# Reading a nanobody interface, mutation by mutation

The surface this nanobody covers runs along a helical stretch of its target, through a loop and onto a neighbouring strand. The target is an antibiotic biosynthesis monooxygenase from Halobacteriales. All structures and binding effects here are inferred by computation rather than observed.

Target sequence: MIVLNASIPIDPDSHETAVEAATELAERSREEDGVIDYRVALDIEDDATLRVFEQYEDDAAVQSHMGSDHFEAFQGRIPEFVAGDVELHRFDVSEKSRMM

Starting nanobody: EVQLVESGGGLVQAGGSLRLFCAASGFTVSSYWMAWLRQAPGKRREWVAMISRSGGTVYADSVKDRFTISRDNAKNTVSLQMNSLKPEDTAIYFCAAALLAWRILFLGADHWGQGTQVTVSS

Folding the sequences together gives this model.
């Protein structure tokens, strides 16, 4: 299982655009085979930062997502709202256990 | 072996037009986000235009409606048509390729060209 975490600093003047683009991305991504979950949130302590939480079954699912039309469309909109460096971290996960 | 080679730079009068070309070898241009960036003397490098793998285009505000990026998959080339040129467009122009557009926006790339000089006289 693979987990990706992204942080996207957004221009406050383009906040609505960023939320709209990220909403579409999350909805389309959850429809992909091998995407376990795909969530976008605003950071409670900094609502000018989008947090993206992604879970994939395997690397093939990650590669398929990276090549998808909806991810490409989202990337093309980033200049409209991005305010700084995007961070993206990958975690190779051996086990996921539900504690509650 | 991956290479990007720019051409078509030169001296042009303000209000004029110029077309840049980028020839790629060692990879297929339609498998990458292809981009043009530029660097003026004493200034930071900035992105200018990008073309996605599906052919969607994105432009920096400073060149929007004046510049057009395009791709020729048969020739494995990317080009930049620059119209209504201004002295502030004077720079070295670089062709770049990246799997993720975010790398271009933050001045990274998987592959870089050597650059071609564009000089716009007033």
């Amino acid at each position: 299982m693979i987990v990706l975490n992204a942080s996207i600093p957004i221009d406050p003047d383009s906040h609505e655009t960023a939320v709209e683009a990220a909403t579409e991305l999350a909805e389309r991504s959850r429809e992909e085979d091998g995407v376990i979950d795909y969530r976008v949130a605003l950071d409670i302590e900094d609502d000018a930062t989008l947090r993206v939480f992604e879970q994939y079954e395997d690397d093939a699912a990650v590669q398929s997502h990276m090549g998808s039309d909806h991810f490409e469309a989202f990337q093309g909109r980033i200049p409209e709202f991005v305010a700084g460096d995007v961070e993206l971290h990958r975690f190779d996960v051996s086990e996921k256990s539900r504690m509650m | 072996e991956v290479q990007l080679v720019e051409s078509g730079g030169g001296l042009v009068q303000a209000g004029g037009s110029l077309r840049l070309f980028c020839a790629a070898s060692g990879f297929t241009v339609s498998s990458y986000w292809m981009a043009w960036l530029r660097q003026a003397p004493g200034k930071r490098r900035e992105w200018v235009a990008m073309i996605s793998r599906s052919g969607g285009t994105v432009y920096a505000d400073s060149v929007k409606d004046r510049f057009t990026i395009s791709r020729d998959n048969a020739k494995n080339t990317v080009s930049l048509q620059m119209n209504s040129l201004k002295p502030e467009d004077t720079a070295i122009y670089f062709c770049a390729a990246a799997l993720l557009a975010w790398r271009i926006l933050f001045l990274g790339a998987d592959h870089w060209g050597q650059g071609t000089q564009v000089t716009v006289s007033s």

Numbering is sequential along each chain and follows no antibody scheme. Each step mutates the parent sequence, the best binder so far. CDR1, CDR2 and CDR3 are its binding loops.

## Step 1: p.Trp102Asn

Q: Would you expect p.Trp102Asn to loosen the binder's hold?

A: Yes, the predicted hold loosens greatly, so the parent stays. In CDR3, Trp102 rests against target Phe71, Ile78 and Val86. With asparagine, no reliable complex emerges. A small polar amide probably cannot cover this hydrophobic patch.

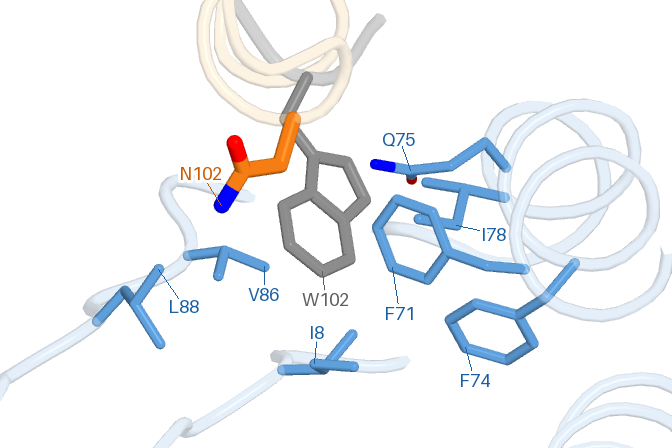
p.Trp102Asn near target Phe71, Ile78 and Val86, with the old side chain gray, the new one orange and target residues blue. Only one of the repeated predictions is pictured each time, with dashes for its possible hydrogen bonds; the text counts only contacts that most of the models share.

## Step 2: p.Leu100Lys

Q: Does p.Leu100Lys improve binding?

A: No, it is a large predicted regression. Leu100 in CDR3 touches target Phe71, whereas the lysine variant cannot be placed with confidence. Burying a charge there is likely costly, and leucine stays.

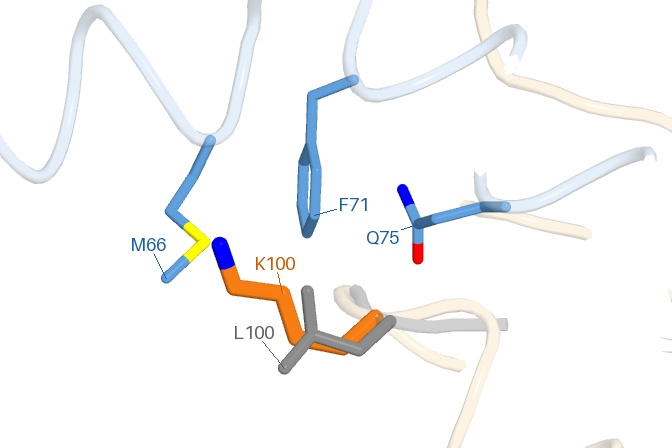
p.Leu100Lys overlaid on the parent's pose, beside target Met66, Phe71 and Gln75.

## Step 3: p.Arg53Pro/p.Phe106Asn

Q: How would you rate p.Arg53Pro/p.Phe106Asn?

A: Highly beneficial, by prediction, and the pair joins the parent sequence. In CDR2, Arg53 forms a salt bridge with target Glu72 and a hydrogen bond to the Met66 backbone; proline only grazes Glu72. In CDR3, Phe106 lies across target Val82, Gly84, Asp85 and Val86. Asparagine keeps the last two and hydrogen-bonds to the Val86 backbone, while binder Trp102 gains target Leu88. The new bond may help, but this step cannot separate the mutations.

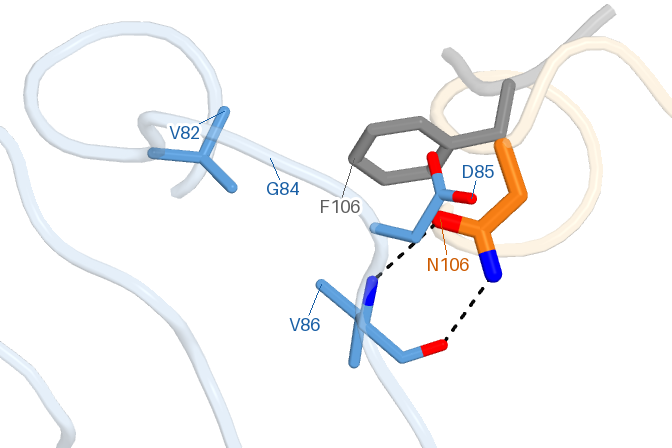
p.Phe106Asn beside target Val82, Gly84, Asp85 and Val86.

## Step 4: p.Ser54Val/p.Ala101Tyr

Q: If only p.Ser54Val/p.Ala101Tyr distinguished a variant from its parent, would binding remain the same?

A: No, predicted binding falls sharply, and the pair is dropped. Ser54 in CDR2 hydrogen-bonds to target Glu72 through both backbone and side chain. Ala101 in CDR3 nestles against target Gln75, bonding through its backbone. The variant has no dependable pose; the lost hydroxyl, tyrosine's bulk or both could be responsible.

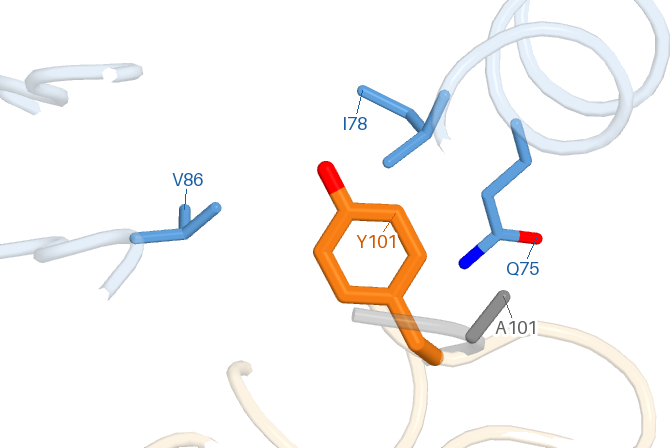
p.Ala101Tyr near target Gln75, Ile78 and Val86.

## Step 5: p.Trp102Phe

Q: Does p.Trp102Phe weaken or strengthen the association?

A: It strengthens the modelled association and is carried forward. Phenylalanine keeps target Phe71, Ile78 and Val86, loses Leu88, and adds Phe74 and Gln75. A single ring seems to fit against the helix better than tryptophan's fused pair.

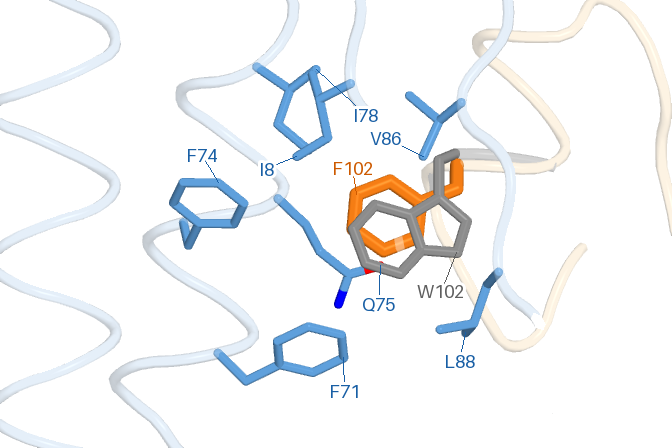
p.Trp102Phe among target Phe71, Phe74, Ile78 and Val86.

## Step 6: p.Pro53Glu

Q: Should p.Pro53Glu loosen the binder's hold?

A: Yes, the computed hold loosens, so proline stays. Pro53 leans on target Glu72, and glutamate puts a second negative charge close to that residue. Repulsion is the likely cost.

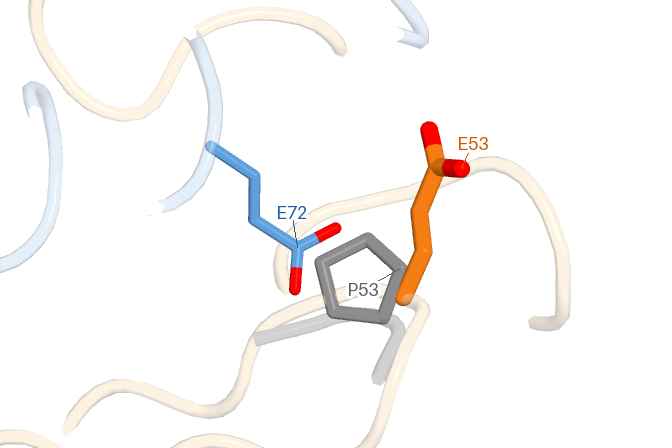
p.Pro53Glu beside target Glu72.

## Step 7: p.Leu100Gly/p.Asn106Arg

Q: Is p.Leu100Gly/p.Asn106Arg an improvement?

A: No, a major regression is predicted, and the parent stands. No trustworthy pose is found. Glycine removes the side chain that meets target Phe71, while arginine replaces the amide bonded to target Val86. Either loss might matter.

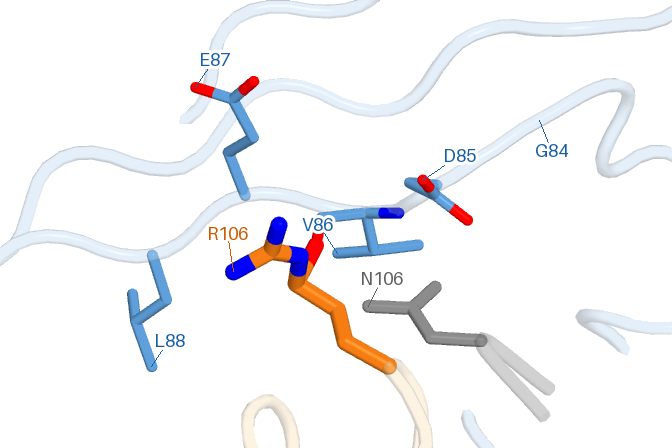
p.Asn106Arg near target Asp85, Val86 and Glu87.

## Step 8: p.Trp33Asn/p.Ser52Leu

Q: How does p.Trp33Asn/p.Ser52Leu rate as a modification?

A: Very harmful, the prediction says, and neither is kept. Trp33 in CDR1 covers target Glu72 and Gln75; asparagine merely brushes Gln75. In CDR2, Leu52 still touches target Glu72 but lacks serine's hydrogen bond. Binder Phe102 also loses target Phe71, Phe74 and Gln75, suggesting that the disturbance spreads to CDR3.

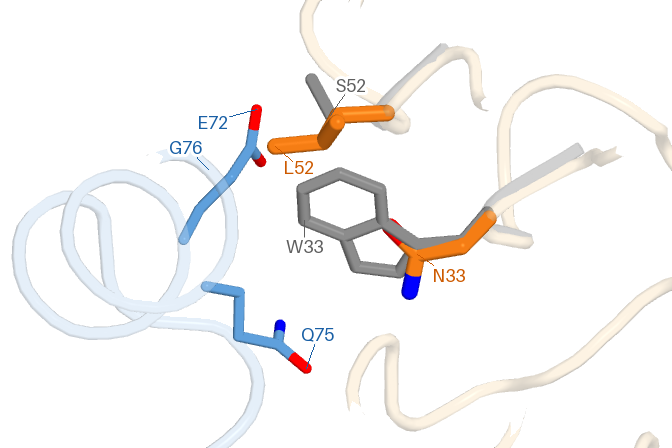
p.Trp33Asn/p.Ser52Leu beside target Glu72, Gln75 and Gly76.

## Step 9: p.Ala101Gly

Q: With p.Ala101Gly as the only difference, would binding stay the same?

A: No, it is predicted to decrease, so alanine remains. Glycine keeps the backbone hydrogen bond to target Gln75, and binder Phe102 adds another, but alanine's packing against Gln75 disappears. Losing that methyl group, and making the loop more flexible, may outweigh the extra bond.

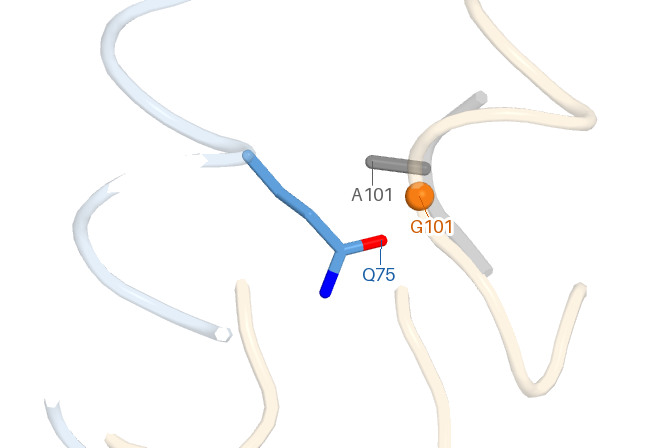
p.Ala101Gly beside target Gln75.

## Step 10: p.Phe102Tyr

Q: Is the association weaker or stronger with p.Phe102Tyr?

A: Stronger, as modelled, and tyrosine enters the parent sequence. The ring retains target Phe71, Phe74, Ile78 and Val86, trading Gln75 for Leu88. No hydrogen bond to the target appears for its hydroxyl, so the gain may come from how the ring sits.

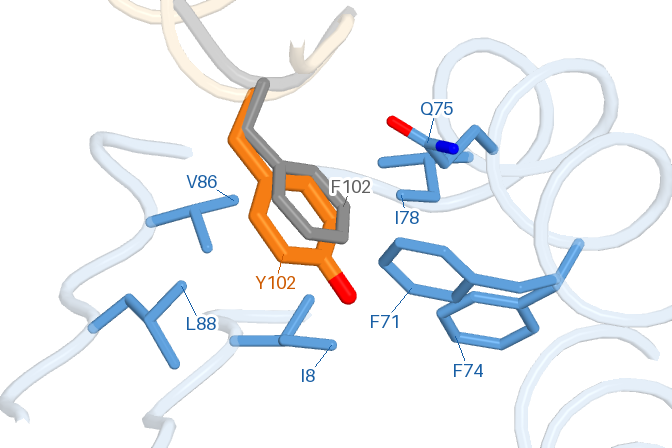
p.Phe102Tyr among target Phe71, Phe74, Ile78, Val86 and Leu88.

## Step 11: p.Ser54Asn/p.Ala101Arg

Q: Would you expect a looser hold from p.Ser54Asn/p.Ala101Arg?

A: Yes, a far looser one is predicted, and the pair is set aside. The parent's two small residues bond to target Glu72 and Gln75, whereas the variant's placement is uncertain. As in step 4, both side chains grow, so crowding at either site is plausible.

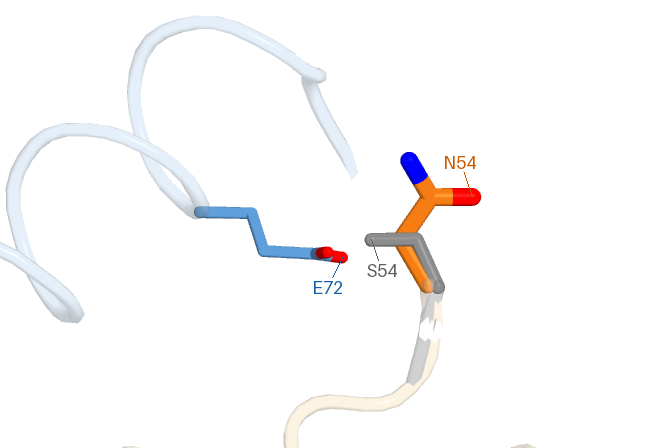
p.Ser54Asn overlaid on the parent's pose, beside target Glu72.

## Step 12: p.Asn106Leu

Q: Does p.Asn106Leu represent an improvement?

A: No, computed binding regresses steeply, and asparagine stays. Asn106 touches target Asp85 and Val86 and bonds to the latter's backbone. Leucine yields no convincing complex. It is similar in size but nonpolar, which suggests that the amide's hydrogen bonding matters.

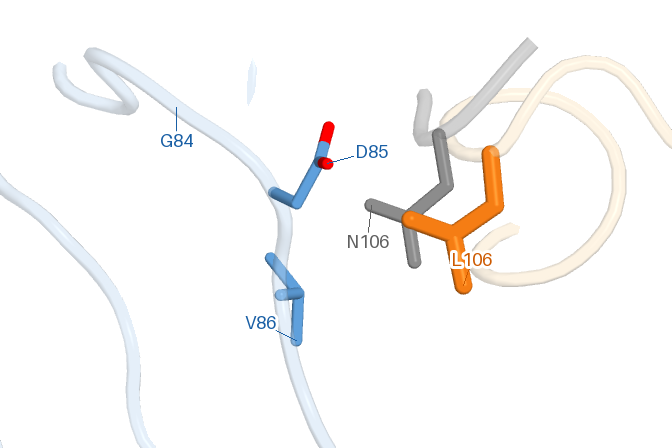
p.Asn106Leu beside target Gly84, Asp85 and Val86.

## Step 13: p.Trp33Ala

Q: What rating would you give p.Trp33Ala?

A: Severely harmful to predicted binding, so tryptophan is retained. In this parent, Trp33 spans target Glu72, Gln75 and Gly76; with alanine, the binding geometry is unresolved. A methyl group presumably cannot replace a broad ring lying on the helix.

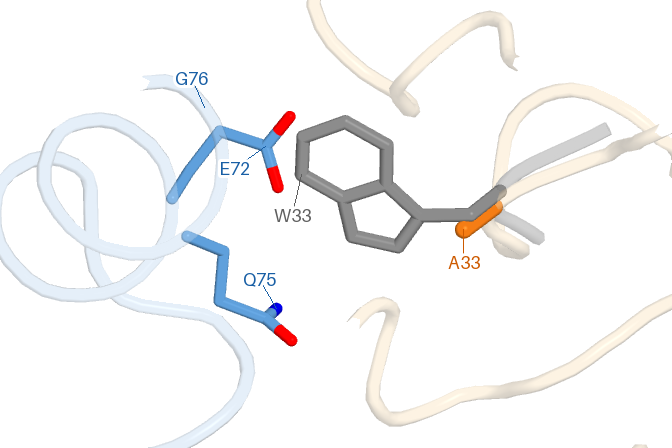
p.Trp33Ala beside target Glu72, Gln75 and Gly76.

## Step 14: p.Pro53Ser/p.Ser54Arg

Q: Would binding remain the same with just p.Pro53Ser/p.Ser54Arg?

A: No, it is expected to decrease, and the parent is unchanged. Ser53 scarcely reaches target Glu72. Arg54 forms salt bridges with target Asp69 and Glu72 and bonds to the Gly67 backbone, but Ser54's two hydrogen bonds to Glu72 are gone. Binder Tyr102 also loses target Phe74. The new charge pairs apparently fail to repay these losses.

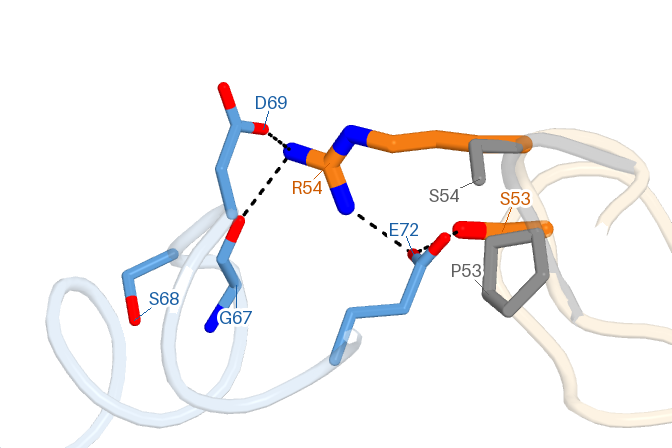
p.Pro53Ser/p.Ser54Arg near target Gly67, Asp69 and Glu72.

## Step 15: p.Tyr102Val/p.Asn106His

Q: Does p.Tyr102Val/p.Asn106His strengthen or weaken the association?

A: It greatly weakens the predicted association and is discarded. Of tyrosine's partners, valine reaches only target Val86, and binder Leu100 loses target Met66. Histidine preserves asparagine's contacts, including the hydrogen bond. Suspicion falls on the missing tyrosine ring, though neither mutation is tested alone.

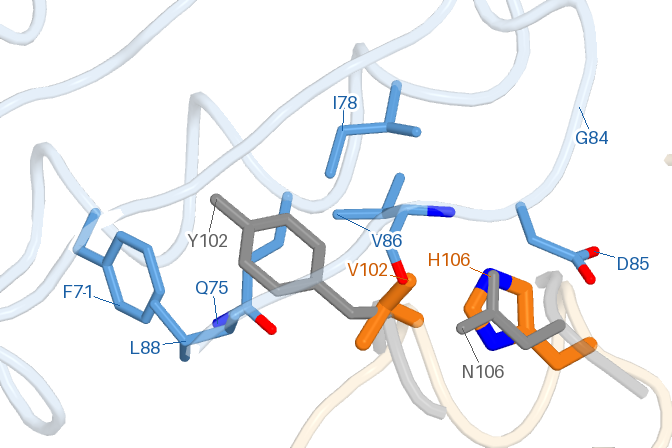
p.Tyr102Val/p.Asn106His near target Phe71, Ile78, Asp85 and Val86.

## Step 16: p.Val58Tyr/p.Leu105Asp

Q: Is p.Val58Tyr/p.Leu105Asp likely to loosen the hold?

A: Yes, the modelled hold loosens drastically, so the parent stays. Val58 in CDR2 meets target Gly76 and Pro79, while Leu105 in CDR3 meets target Ile78 and Pro79. The variant cannot be positioned reliably. Tyrosine may crowd the helix, or aspartate may bury a charge against nonpolar surface.

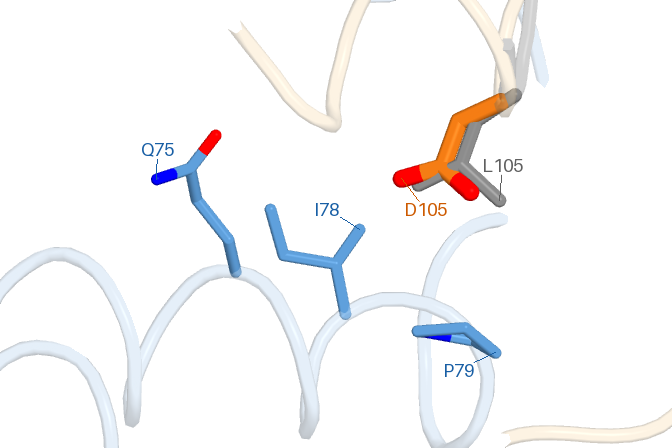
p.Leu105Asp overlaid on the parent's pose, near target Gln75, Ile78 and Pro79.

## Step 17: p.Pro53Arg

Q: Does p.Pro53Arg make for better binding?

A: No, predicted binding is about the same, and proline stays. The restored arginine touches target Gly67 instead of Glu72, without recovering its original salt bridge. This near tie suggests that p.Phe106Asn supplies most of the gain in step 3, although binder position 102 now differs.

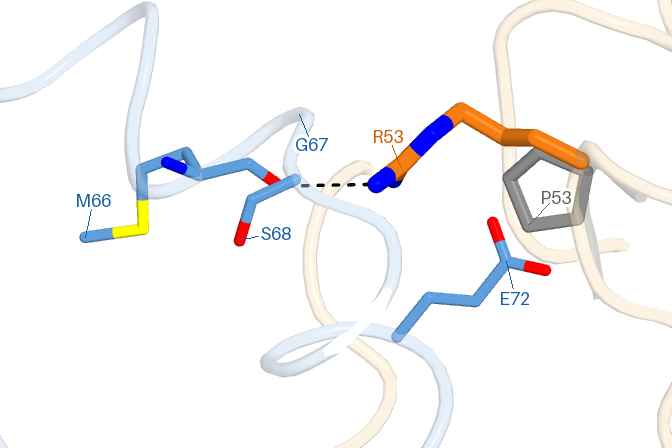
p.Pro53Arg near target Met66, Gly67 and Glu72.

## Step 18: p.Ala101Gly

Q: How would you rate p.Ala101Gly now that its neighbour is Tyr102?

A: Very harmful, as computed, so alanine is kept. Glycine again retains the backbone bond to target Gln75 but loses the packing, while binder Tyr102 gains both a backbone bond and contact with Gln75. The contacts do not explain why the penalty exceeds that of step 9.

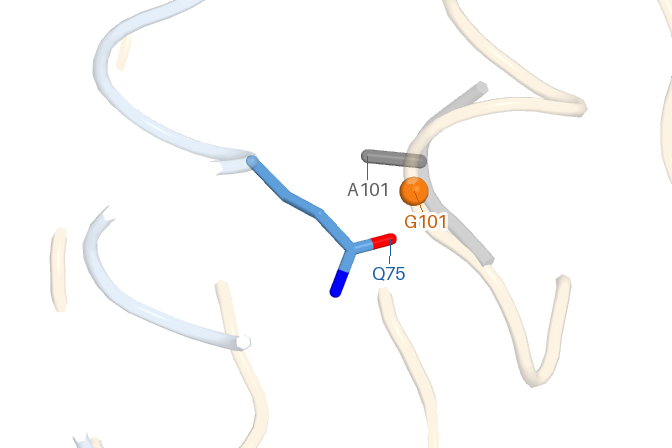
p.Ala101Gly next to target Gln75.

## The design with p.Arg53Pro/p.Trp102Tyr/p.Phe106Asn

The best design overall comes from step 10. Its predicted binding is far better than the start's, and its interface is modelled with confidence.

Final nanobody: EVQLVESGGGLVQAGGSLRLFCAASGFTVSSYWMAWLRQAPGKRREWVAMISPSGGTVYADSVKDRFTISRDNAKNTVSLQMNSLKPEDTAIYFCAAALLAYRILNLGADHWGQGTQVTVSS

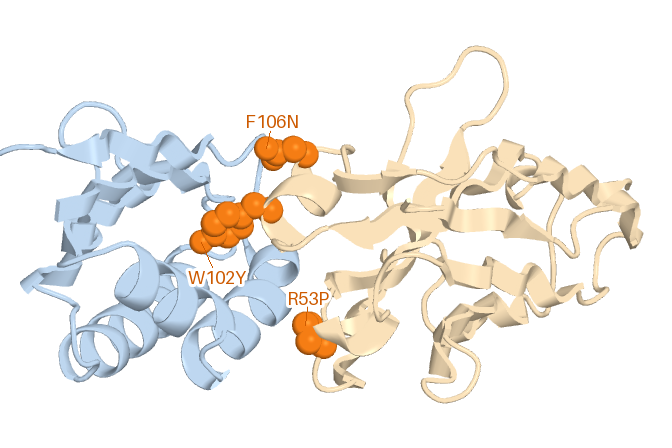
The whole complex, target pale blue and binder pale orange, with the binder's Pro53, Tyr102 and Asn106 side chains as orange spheres.

What does this target want from a binder? The predictions favor an aromatic ring at binder position 102, with tyrosine the best tried, against target Phe71, Phe74, Ile78, Val86 and Leu88. At 106 they favor asparagine, bonded to the target's Val86 backbone. Along the helix, they prefer the binder's broad Trp33 and compact Ala101, both touching target Gln75, and nonpolar Leu100 against target Met66 and Phe71.

The favored design also has Ser52 and Ser54 bonding to target Glu72, and Val58, Leu105 and framework Trp47 around target Pro79. Evidence here is thinner, since Trp47 is never mutated and the others change only in pairs. Binder position 53 accepts proline or arginine.

The predictions argue against a negative charge beside target Glu72, a charge on the hydrophobic patch, small side chains at binder positions 33 and 102, glycine at 101 and a nonpolar residue at 106.